The binder, an antibody Fv, covers a patch of the sporulation protein YqfC, from a Clostridia bacterium, where neighbouring strands and loops bring together three kinds of surface. Leucines and an isoleucine give it greasy ground, glutamates make much of it acidic, and a tyrosine and an arginine add an aromatic ring and a positive charge.

Target (YqfC): MAKKKSRVAQKTRQLQEQVVDLLEMPQDVLLDLPKLTMTGRQKLLLENHRGIIEYGLTRVRVKTTAGQLTILGEELLLKNLKPGEMLVEGKISSVTIED

Starting design (VH and VL): VH: EVQLQQSGPELVKPGASVKMSCKASGYIFTLYALHWVKQKPGQGLEWIGYIIPSSGKTKYNEKFKGKATLTSDKSSSTAYMELSSLTSEDSAVYYCARDSNLDYWGQGTLVTVSA VL: DIVMTQSPATLSVTPGDRVSLSCRASQSIGSLLHWYRQKSHESPRLLIKYATESLSGIPSRFSGSGSGSDFTLSINSVEPEDVGVYYCQNPLTAPWTFGSGTKLEIK

The two are predicted to dock like this:
């Protein structure tokens, strides 16, 4: 009786900790959502994107699970290209997401 | 329909300068950079530089710094390239092309430098 | 500078042949690779953007593949109008370098 109840209590606490850990995960990792991190108006790190739609000096457009991300600006250049990750550098004038 | 209409051929003497034009239509001129590309007869393509019409900002291939000067006029949707101190090595067709993916090209301007 | 290396320099083929044109970048450029064709006495024309995306109006016999530093343009059944010089290009950063080209000709 006591030993069996103690094991159930341990499993319940482990499950509660797993749920808390999952809920504390950054939402972009859990749902494959795009994560945008801007440093001023000159750098934008984009994670979890689904591919480039358009890349030029005045526009960068990217597929994401949240819609099309459009970055407008001047002298926009892509750096640190990895699967699903890019760093946009330049003079950024706007960032929009459209369906 | 997007079009880039370039100025006609130029026959010039060594040491002179030439200025050619690229008139854009069918799109919003200030939304796209314009690039310039050189092609000597029977040879490959060589990037010269770009201009961003909205700001007038330019960037040049190091090989063409001091040789080429890029400008634009937003009111006429026209980009210009001036080549200075011409030599026989500057004899080529010069193209303008839209955006970094060069999706639309002008018909080219033939420059012939002849003594 | 990113060096774009194309091979072969010349392809001599018979109509109906399947051909592949190679382009290699000196460093990874991801999927950022464009292919152009230049017919005699014409300006270049964009065929494939972002390594694999065909432009509207380009015959379906043209396809692009590759990523990173190695890229291929394929023509699955060459037609006489496909004669010309094919260039690949780095659109990632300046200088926007081109390969030296592959000349496609009919025997």
């Amino acid at each position: 009786m006591a030993k069996k109840k103690s094991r159930v209590a341990q499993k319940t606490r482990q499950l509660q900790e797993q749920v808390v850990d999952l809920l504390e995960m950054p939402q972009d990792v859990l749902l494959d959502l795009p994560k945008l991190t801007m440093t001023g108006r000159q750098k934008l790190l984009l994670e979890n994107h689904r591919g480039i739609i358009e890349y030029g000096l005045t526009r960068v457009r990217v597929k994401t699970t949240a819609g099309q991300l459009t970055i407008l600006g001047e002298e926009l250049l892509l750096k640190n290209l990895k699967p699903g990750e890019m760093l946009v550098e330049g003079k950024i004038s706007s960032v929009t997401i459209e369906d | 329909e997007v079009q880039l209409q370039q100025s006609g051929p130029e026959l010039v003497k060594p040491g002179a300068s030439v200025k050619m034009s690229c008139k854009a239509s069918g799109y919003i001129f200030t939304l796209y950079a314009l690039h310039w590309v050189k092609q000597k007869p029977g040879q490959g393509l060589e990037w010269i530089g770009y201009i961003i019409p909205s700001s007038g900002k330019t960037k040049y291939n190091e090989k063409f710094k001091g040789k080429a000067t890029l400008t634009s006029d937003k009111s006429s949707s026209t980009a210009y390239m001036e080549l200075s101190s011409l030599t026989s090595e500057d004899s080529a067709v010069y193209y303008c092309a839209r955006d970094s993916n060069l999706d639309y090209w002008g018909q080219g301007t033939l420059v012939t430098v002849s003594a | 500078d990113i060096v774009m290396t194309q091979s072969p320099a010349t392809l001599s083929v018979t109509p109906g042949d399947r051909v592949s044109l190679s382009c290699r970048a000196s460093q990874s450029i991801g999927s950022l690779l464009h292919w152009y064709r230049q017919k005699s006495h014409e300006s270049p024309r964009l065929l494939i953007k972002y390594a694999t995306e065909s432009l509207s109006g380009i015959p379906s016999r043209f396809s692009g593949s590759g990523s990173g530093s190695d890229f291929t343009l394929s023509i699955n059944s060459v037609e006489p109008e496909d004669v010309g010089v094919y260039y690949c290009q780095n659109p990632l950063t300046a200088p926007w370098t081109f390969g030296s080209g592959t000349k496609l000709e009919i025997k």

H: and L: mark the binder's heavy and light chains, each numbered sequentially as shown; residues without a prefix belong to the target. Structures and outcomes alike were computed by a structure prediction model, and no experiment has confirmed any of them.

In the starting design's predicted interface, the heavy chain covered L57, T58, R59, E74 and E75, with H:D99 reaching R59 but also lying near the like-charged E54. The light chain covered I52, E54, Y55, L57, L77, L78 and L81. This was the first working design.

## H:Y50→R + L:L92→F

This variant was predicted to be severely damaging, and the working design stayed as it was. H:Y50, in CDR-H2, had packed against L57 and hydrogen-bonded to E75. L:L92, in CDR-L3, had rested on L78 and L81 while its backbone bonded to Y55. The model could not place the new complex with confidence, so no new contacts can be read. Arginine's charge may suit L57 poorly, but the two edits cannot be separated.

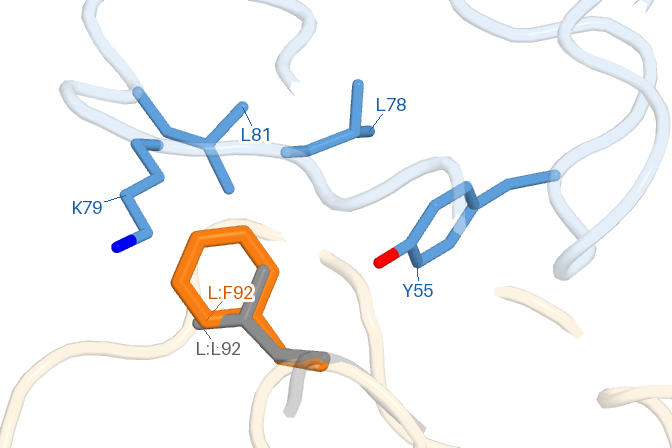
L:L92→F beside target residues Y55, L78, K79 and L81, with the old side chain gray, the new one orange and the target's residues blue. These views use one predicted model apiece and draw its polar contacts as dashes; the discussion ignores those that don't recur across predictions.

## H:Y32→M + H:I52→V

Together these edits were predicted to be highly damaging and were not kept. H:Y32, in CDR-H1, had stacked its bulk against R59, and H:I52, in CDR-H2, had lain along E74 and E75. Neither replacement received a reliable position. Methionine lacks tyrosine's ring and valine is smaller than isoleucine, so a poorer fit is a plausible reason, though either edit could be responsible.

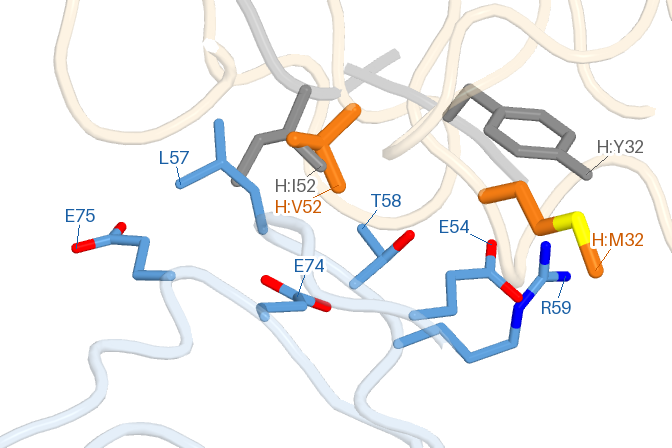
H:Y32→M and H:I52→V near target residues E54, L57, T58, R59, E74 and E75.

## H:Y50→V

Alone, this edit was predicted to be severely damaging; the working design was unchanged. The tyrosine had offered both a ring against L57 and a hydrogen bond to E75. Valine is smaller and has no polar group, which probably explains much of the loss. The predicted complex became too uncertain to show what valine did instead.

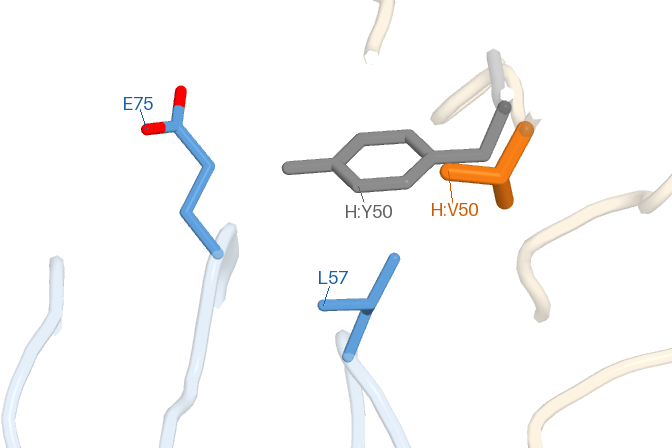
H:Y50→V beside target residues L57 and E75.

## H:Y50→F + L:T93→S

The prediction for this pair was again heavily damaging, and neither edit was carried forward. Phenylalanine keeps the ring that met L57 but lacks the hydroxyl needed for the bond to E75. L:T93, in CDR-L3, had made no steady contact with the target. Losing the hydroxyl may therefore have mattered, but the model gave no dependable arrangement to check this against, and the serine edit was never tested alone.

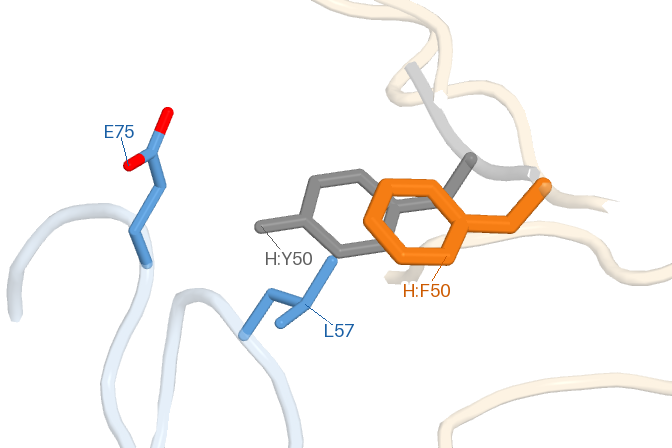
H:Y50→F beside target residues L57 and E75.

## H:L31→D + L:W96→T

The variant was predicted to be strongly damaging, so the working design remained in place. H:L31, in CDR-H1, had used its backbone to bond with T58 and R59. L:W96, in CDR-L3, had covered L57 and L77. Threonine is much smaller and more polar than tryptophan, a likely handicap over two leucines. With the binding arrangement now in doubt, aspartate's share of the damage stays unknown.

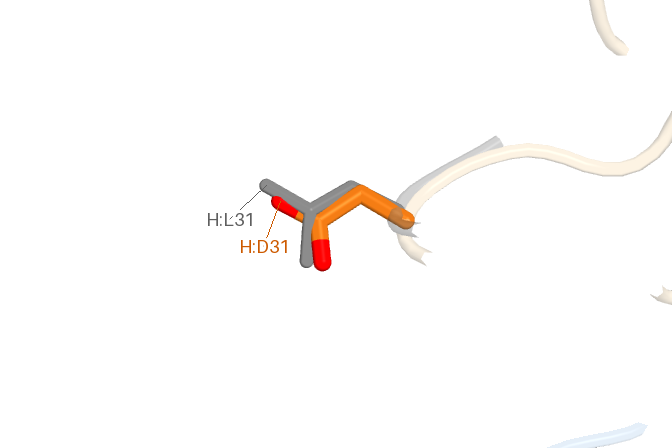
H:L31→D, with no target residue close enough to be drawn.

## L:L55→M

This edit was predicted to be tolerated, with no meaningful change, and the working design was kept. L:L55 lies in CDR-L2 and had no steady contact with the target; methionine had none either. That probably accounts for the neutral result. Elsewhere, H:K57 came close to the target's K91, an unfavourable pairing of like charges that brought no clear penalty.

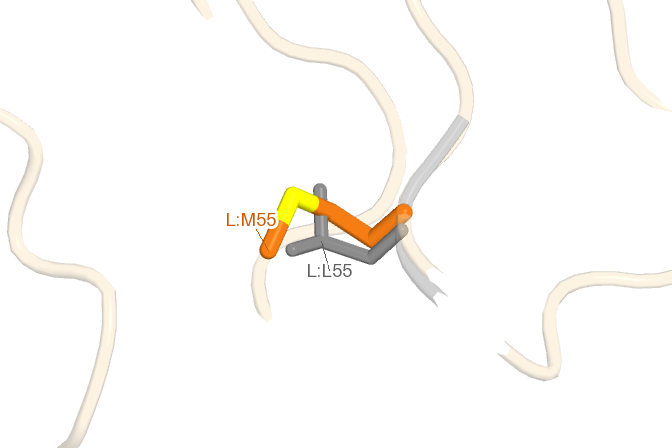
L:L55→M, with no target residue close enough to be drawn.

## H:L31→F + H:D99→P

A severely damaging effect was predicted here, and the variant was dropped. H:L31 had contributed backbone bonds to T58 and R59. H:D99, in CDR-H3, had formed a salt bridge with R59 despite the nearby negative charge of E54. Proline has no charge to offer R59, which may have contributed. The predicted pose was no longer trustworthy, and phenylalanine's part cannot be isolated.

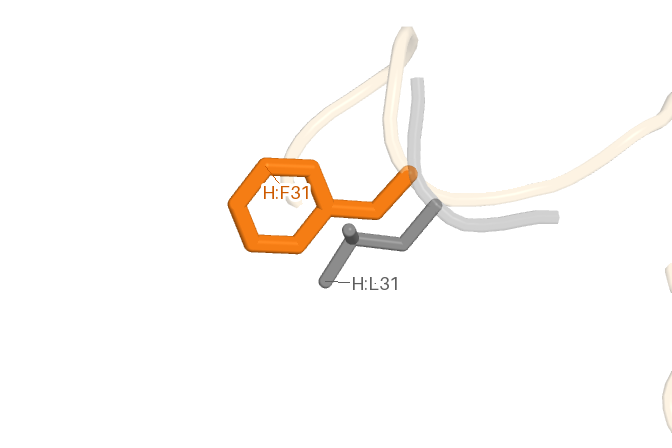
H:L31→F, with no target residue close enough to be drawn.

## H:S100→I + L:T93→F

These edits were predicted to be strongly damaging, leaving the working design as before. H:S100, in CDR-H3, had only grazed Y55, G56 and L57, while L:T93 had not steadily touched the target. Both replacements are much bulkier, so crowding is possible. The contacts themselves do not explain so large an effect, and the model found no convincing placement for the variant.

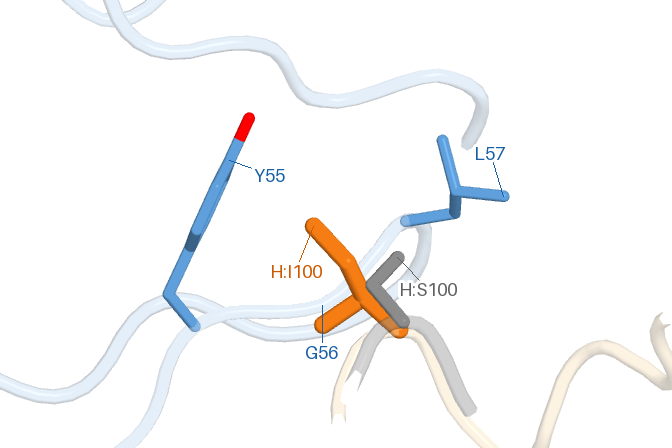
H:S100→I near target residues Y55, G56 and L57.

## L:L32→Y + L:L92→K

The pair was predicted to be severely damaging and went no further. L:L32, in CDR-L1, had packed on I52 and Y55; L:L92 had covered L78 and L81 and held Y55 through its backbone. Lysine would put a positive charge where a greasy side chain had met two leucines, a probable source of trouble. The tyrosine's effect is hidden, since the complex was not confidently resolved.

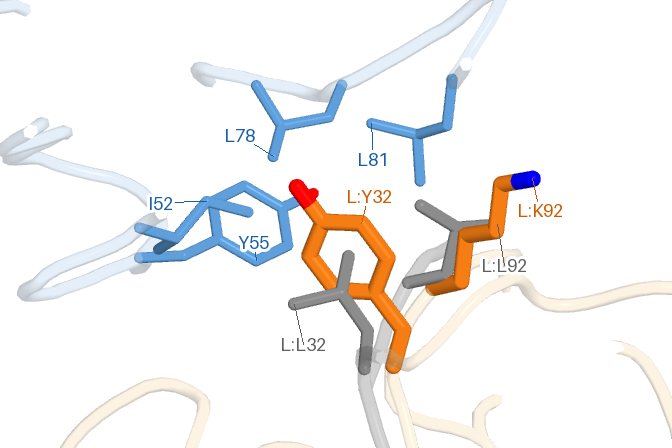
L:L32→Y and L:L92→K near target residues I52, Y55, L78 and L81.

## H:D99→Y + L:L92→I

Again the prediction was highly damaging, and the working design did not change. Tyrosine removed the negative charge that H:D99 had offered to R59, which may be part of the cause. Isoleucine is as greasy as the leucine it replaced at L:92, so polarity cannot explain any loss there. Without a confident pose, the two effects remain entangled.

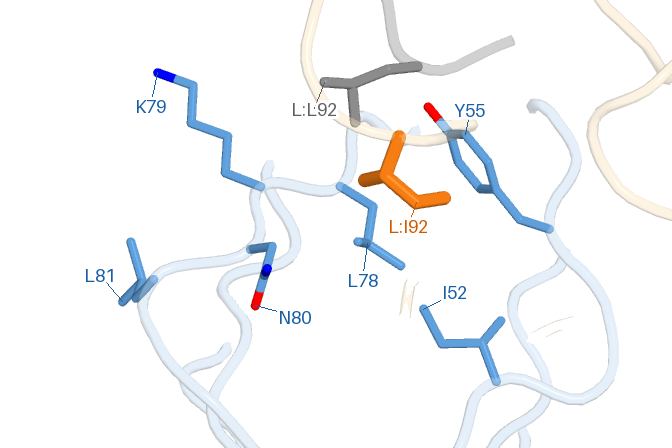
L:L92→I near target residues I52, Y55, L78, K79, N80 and L81.

## H:I52→L + L:I29→D

This variant was predicted to be severely damaging and was set aside. H:I52 had packed on E74 and E75, and L:I29, in CDR-L1, had made slight contact with L81. Aspartate brings a charge towards that leucine, an unfavourable exchange on simple chemical grounds. Leucine at H:52 is a milder change, but its own effect cannot be judged from an unreliable complex.

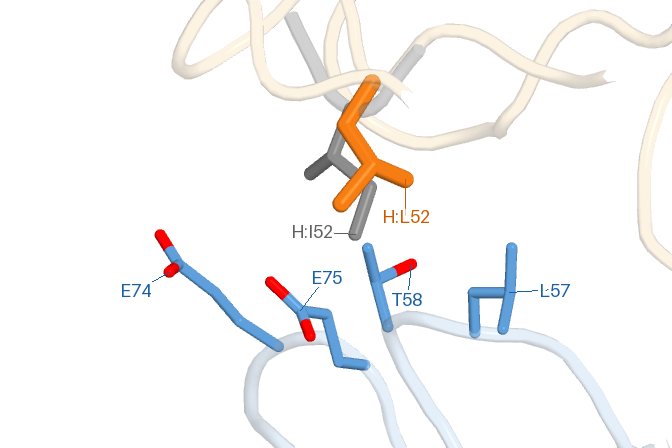
H:I52→L near target residues L57, T58, E74 and E75.

## H:K57→T + H:N101→Y

Together these edits were predicted to be clearly advantageous, and both entered the working design. H:T57, in CDR-H2, still packed on E75 as the lysine had. H:Y101, in CDR-H3, now packed on E54, which the asparagine had not steadily touched. H:D99 moved out of its like-charge clash with E54, met G56 and L57, and bonded to L57's backbone. H:Y50 lost its bond to E75, and L:L32 lost I52. The new CDR-H3 contacts probably outweighed those losses, but neither edit was tested alone.

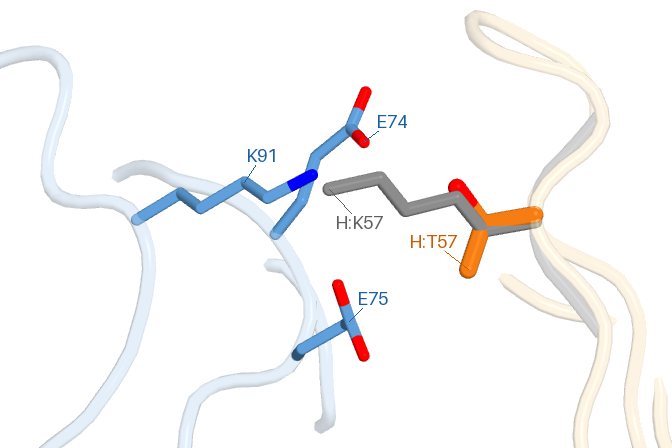
H:K57→T near target residues E74, E75 and K91.

## H:Y32→V + L:Y50→F

Measured against the improved working design, this pair was predicted to be plainly damaging and was not adopted. H:V32 merely grazed T58, where the tyrosine had packed on R59. L:F50, in CDR-L2, kept its packing on I52, E54 and Y55 but lost the hydrogen bond to Y55's backbone. H:S100 also lost contact with E54. Smaller size at one site and a missing hydroxyl at the other probably both weakened the predicted interface, in unknown proportions.

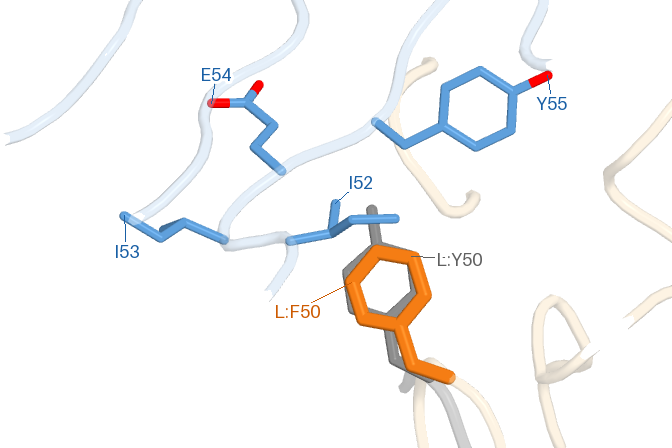
L:Y50→F near target residues I52, I53, E54 and Y55.

## L:G30→A

On its own, this edit was predicted to be clearly advantageous, and it joined the working design. L:G30, in CDR-L1, had made no steady contact with the target. L:A30 packed on L81. Alanine's small greasy methyl group is a natural match for leucine, and this new contact is the likeliest reason for the gain.

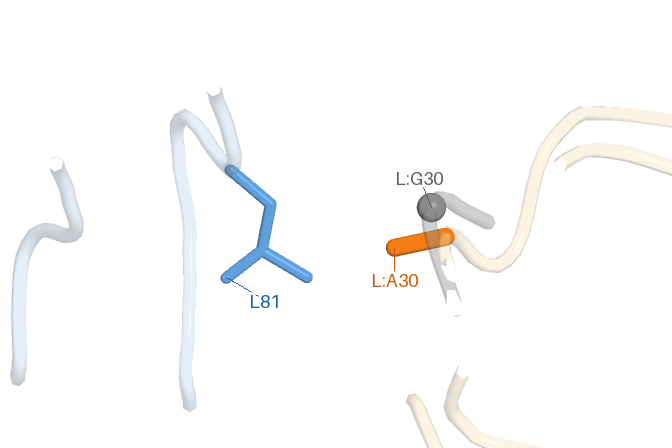
L:G30→A beside target residue L81.

## H:L31→S + H:L102→F

This variant was predicted to be clearly advantageous, and both edits were kept. By this stage H:L31 bonded through its backbone to T58 alone; H:S31 did so to both T58 and R59. The neighbouring H:Y32 also gained a hydrogen bond to R59. H:102, in CDR-H3, had no steady target contact before or after. The fuller hold on R59 may explain the gain, though an indirect contribution from H:F102 cannot be excluded.

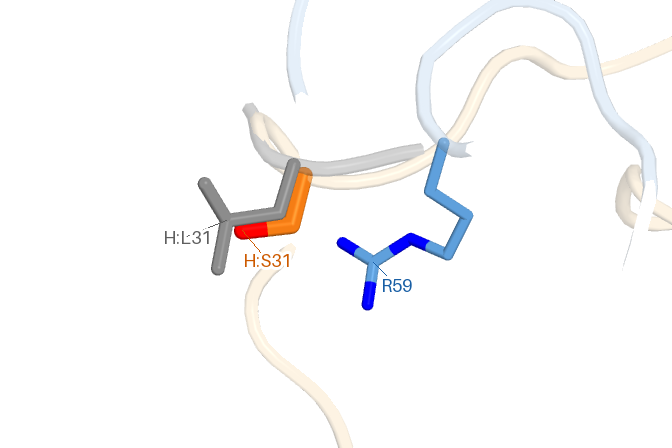
H:L31→S near target residue R59.

## The overall best

The last working design was the best overall, predicted to be far better than the start, with a confidently modelled interface. It carries H:L31→S, H:K57→T, H:N101→Y, H:L102→F and L:G30→A.

Final design (VH and VL): VH: EVQLQQSGPELVKPGASVKMSCKASGYIFTSYALHWVKQKPGQGLEWIGYIIPSSGTTKYNEKFKGKATLTSDKSSSTAYMELSSLTSEDSAVYYCARDSYFDYWGQGTLVTVSA VL: DIVMTQSPATLSVTPGDRVSLSCRASQSIASLLHWYRQKSHESPRLLIKYATESLSGIPSRFSGSGSGSDFTLSINSVEPEDVGVYYCQNPLTAPWTFGSGTKLEIK

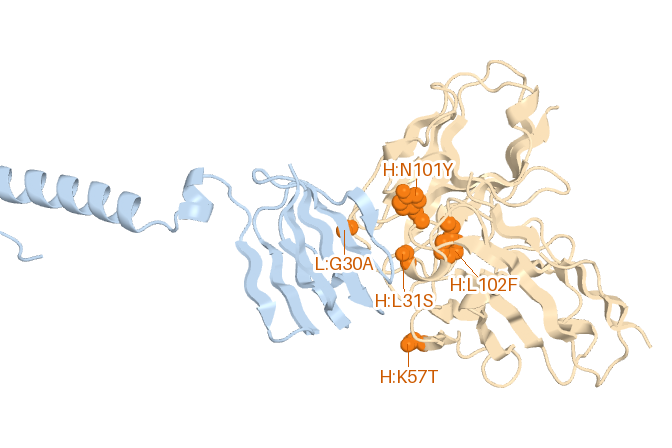
The whole final complex, with the target pale blue, the binder pale orange and the side chains that differ from the start as orange spheres.

## What this target wants from a binder

The predictions favor tyrosine at H:50, over L57. Valine alone was severely damaging there, and arginine and phenylalanine failed in pairs. Its bond to E75 was absent from the final design, so that bond cannot be the whole story.

Around R59, they favor tyrosine at H:32 and a residue at H:31 that leaves the backbone free to bond; serine arrived with a gain, aspartate and phenylalanine with losses, all in pairs. Keeping aspartate at H:99 also looks prudent: in the final design it bonds to L57's backbone, and both replacements came in damaging pairs. An aromatic side chain at H:101 can cover E54, and isoleucine at H:52 is the safer choice beside E74.

On the light chain, small and greasy suits L:30, facing L81. Leucine at L:32 and L:92, tyrosine at L:50 and tryptophan at L:96 are best left alone, though each was tested only alongside another edit. What to avoid is charge over the leucines, lost bulk at the tyrosines, and added bulk at H:100, with the last resting on a single paired variant.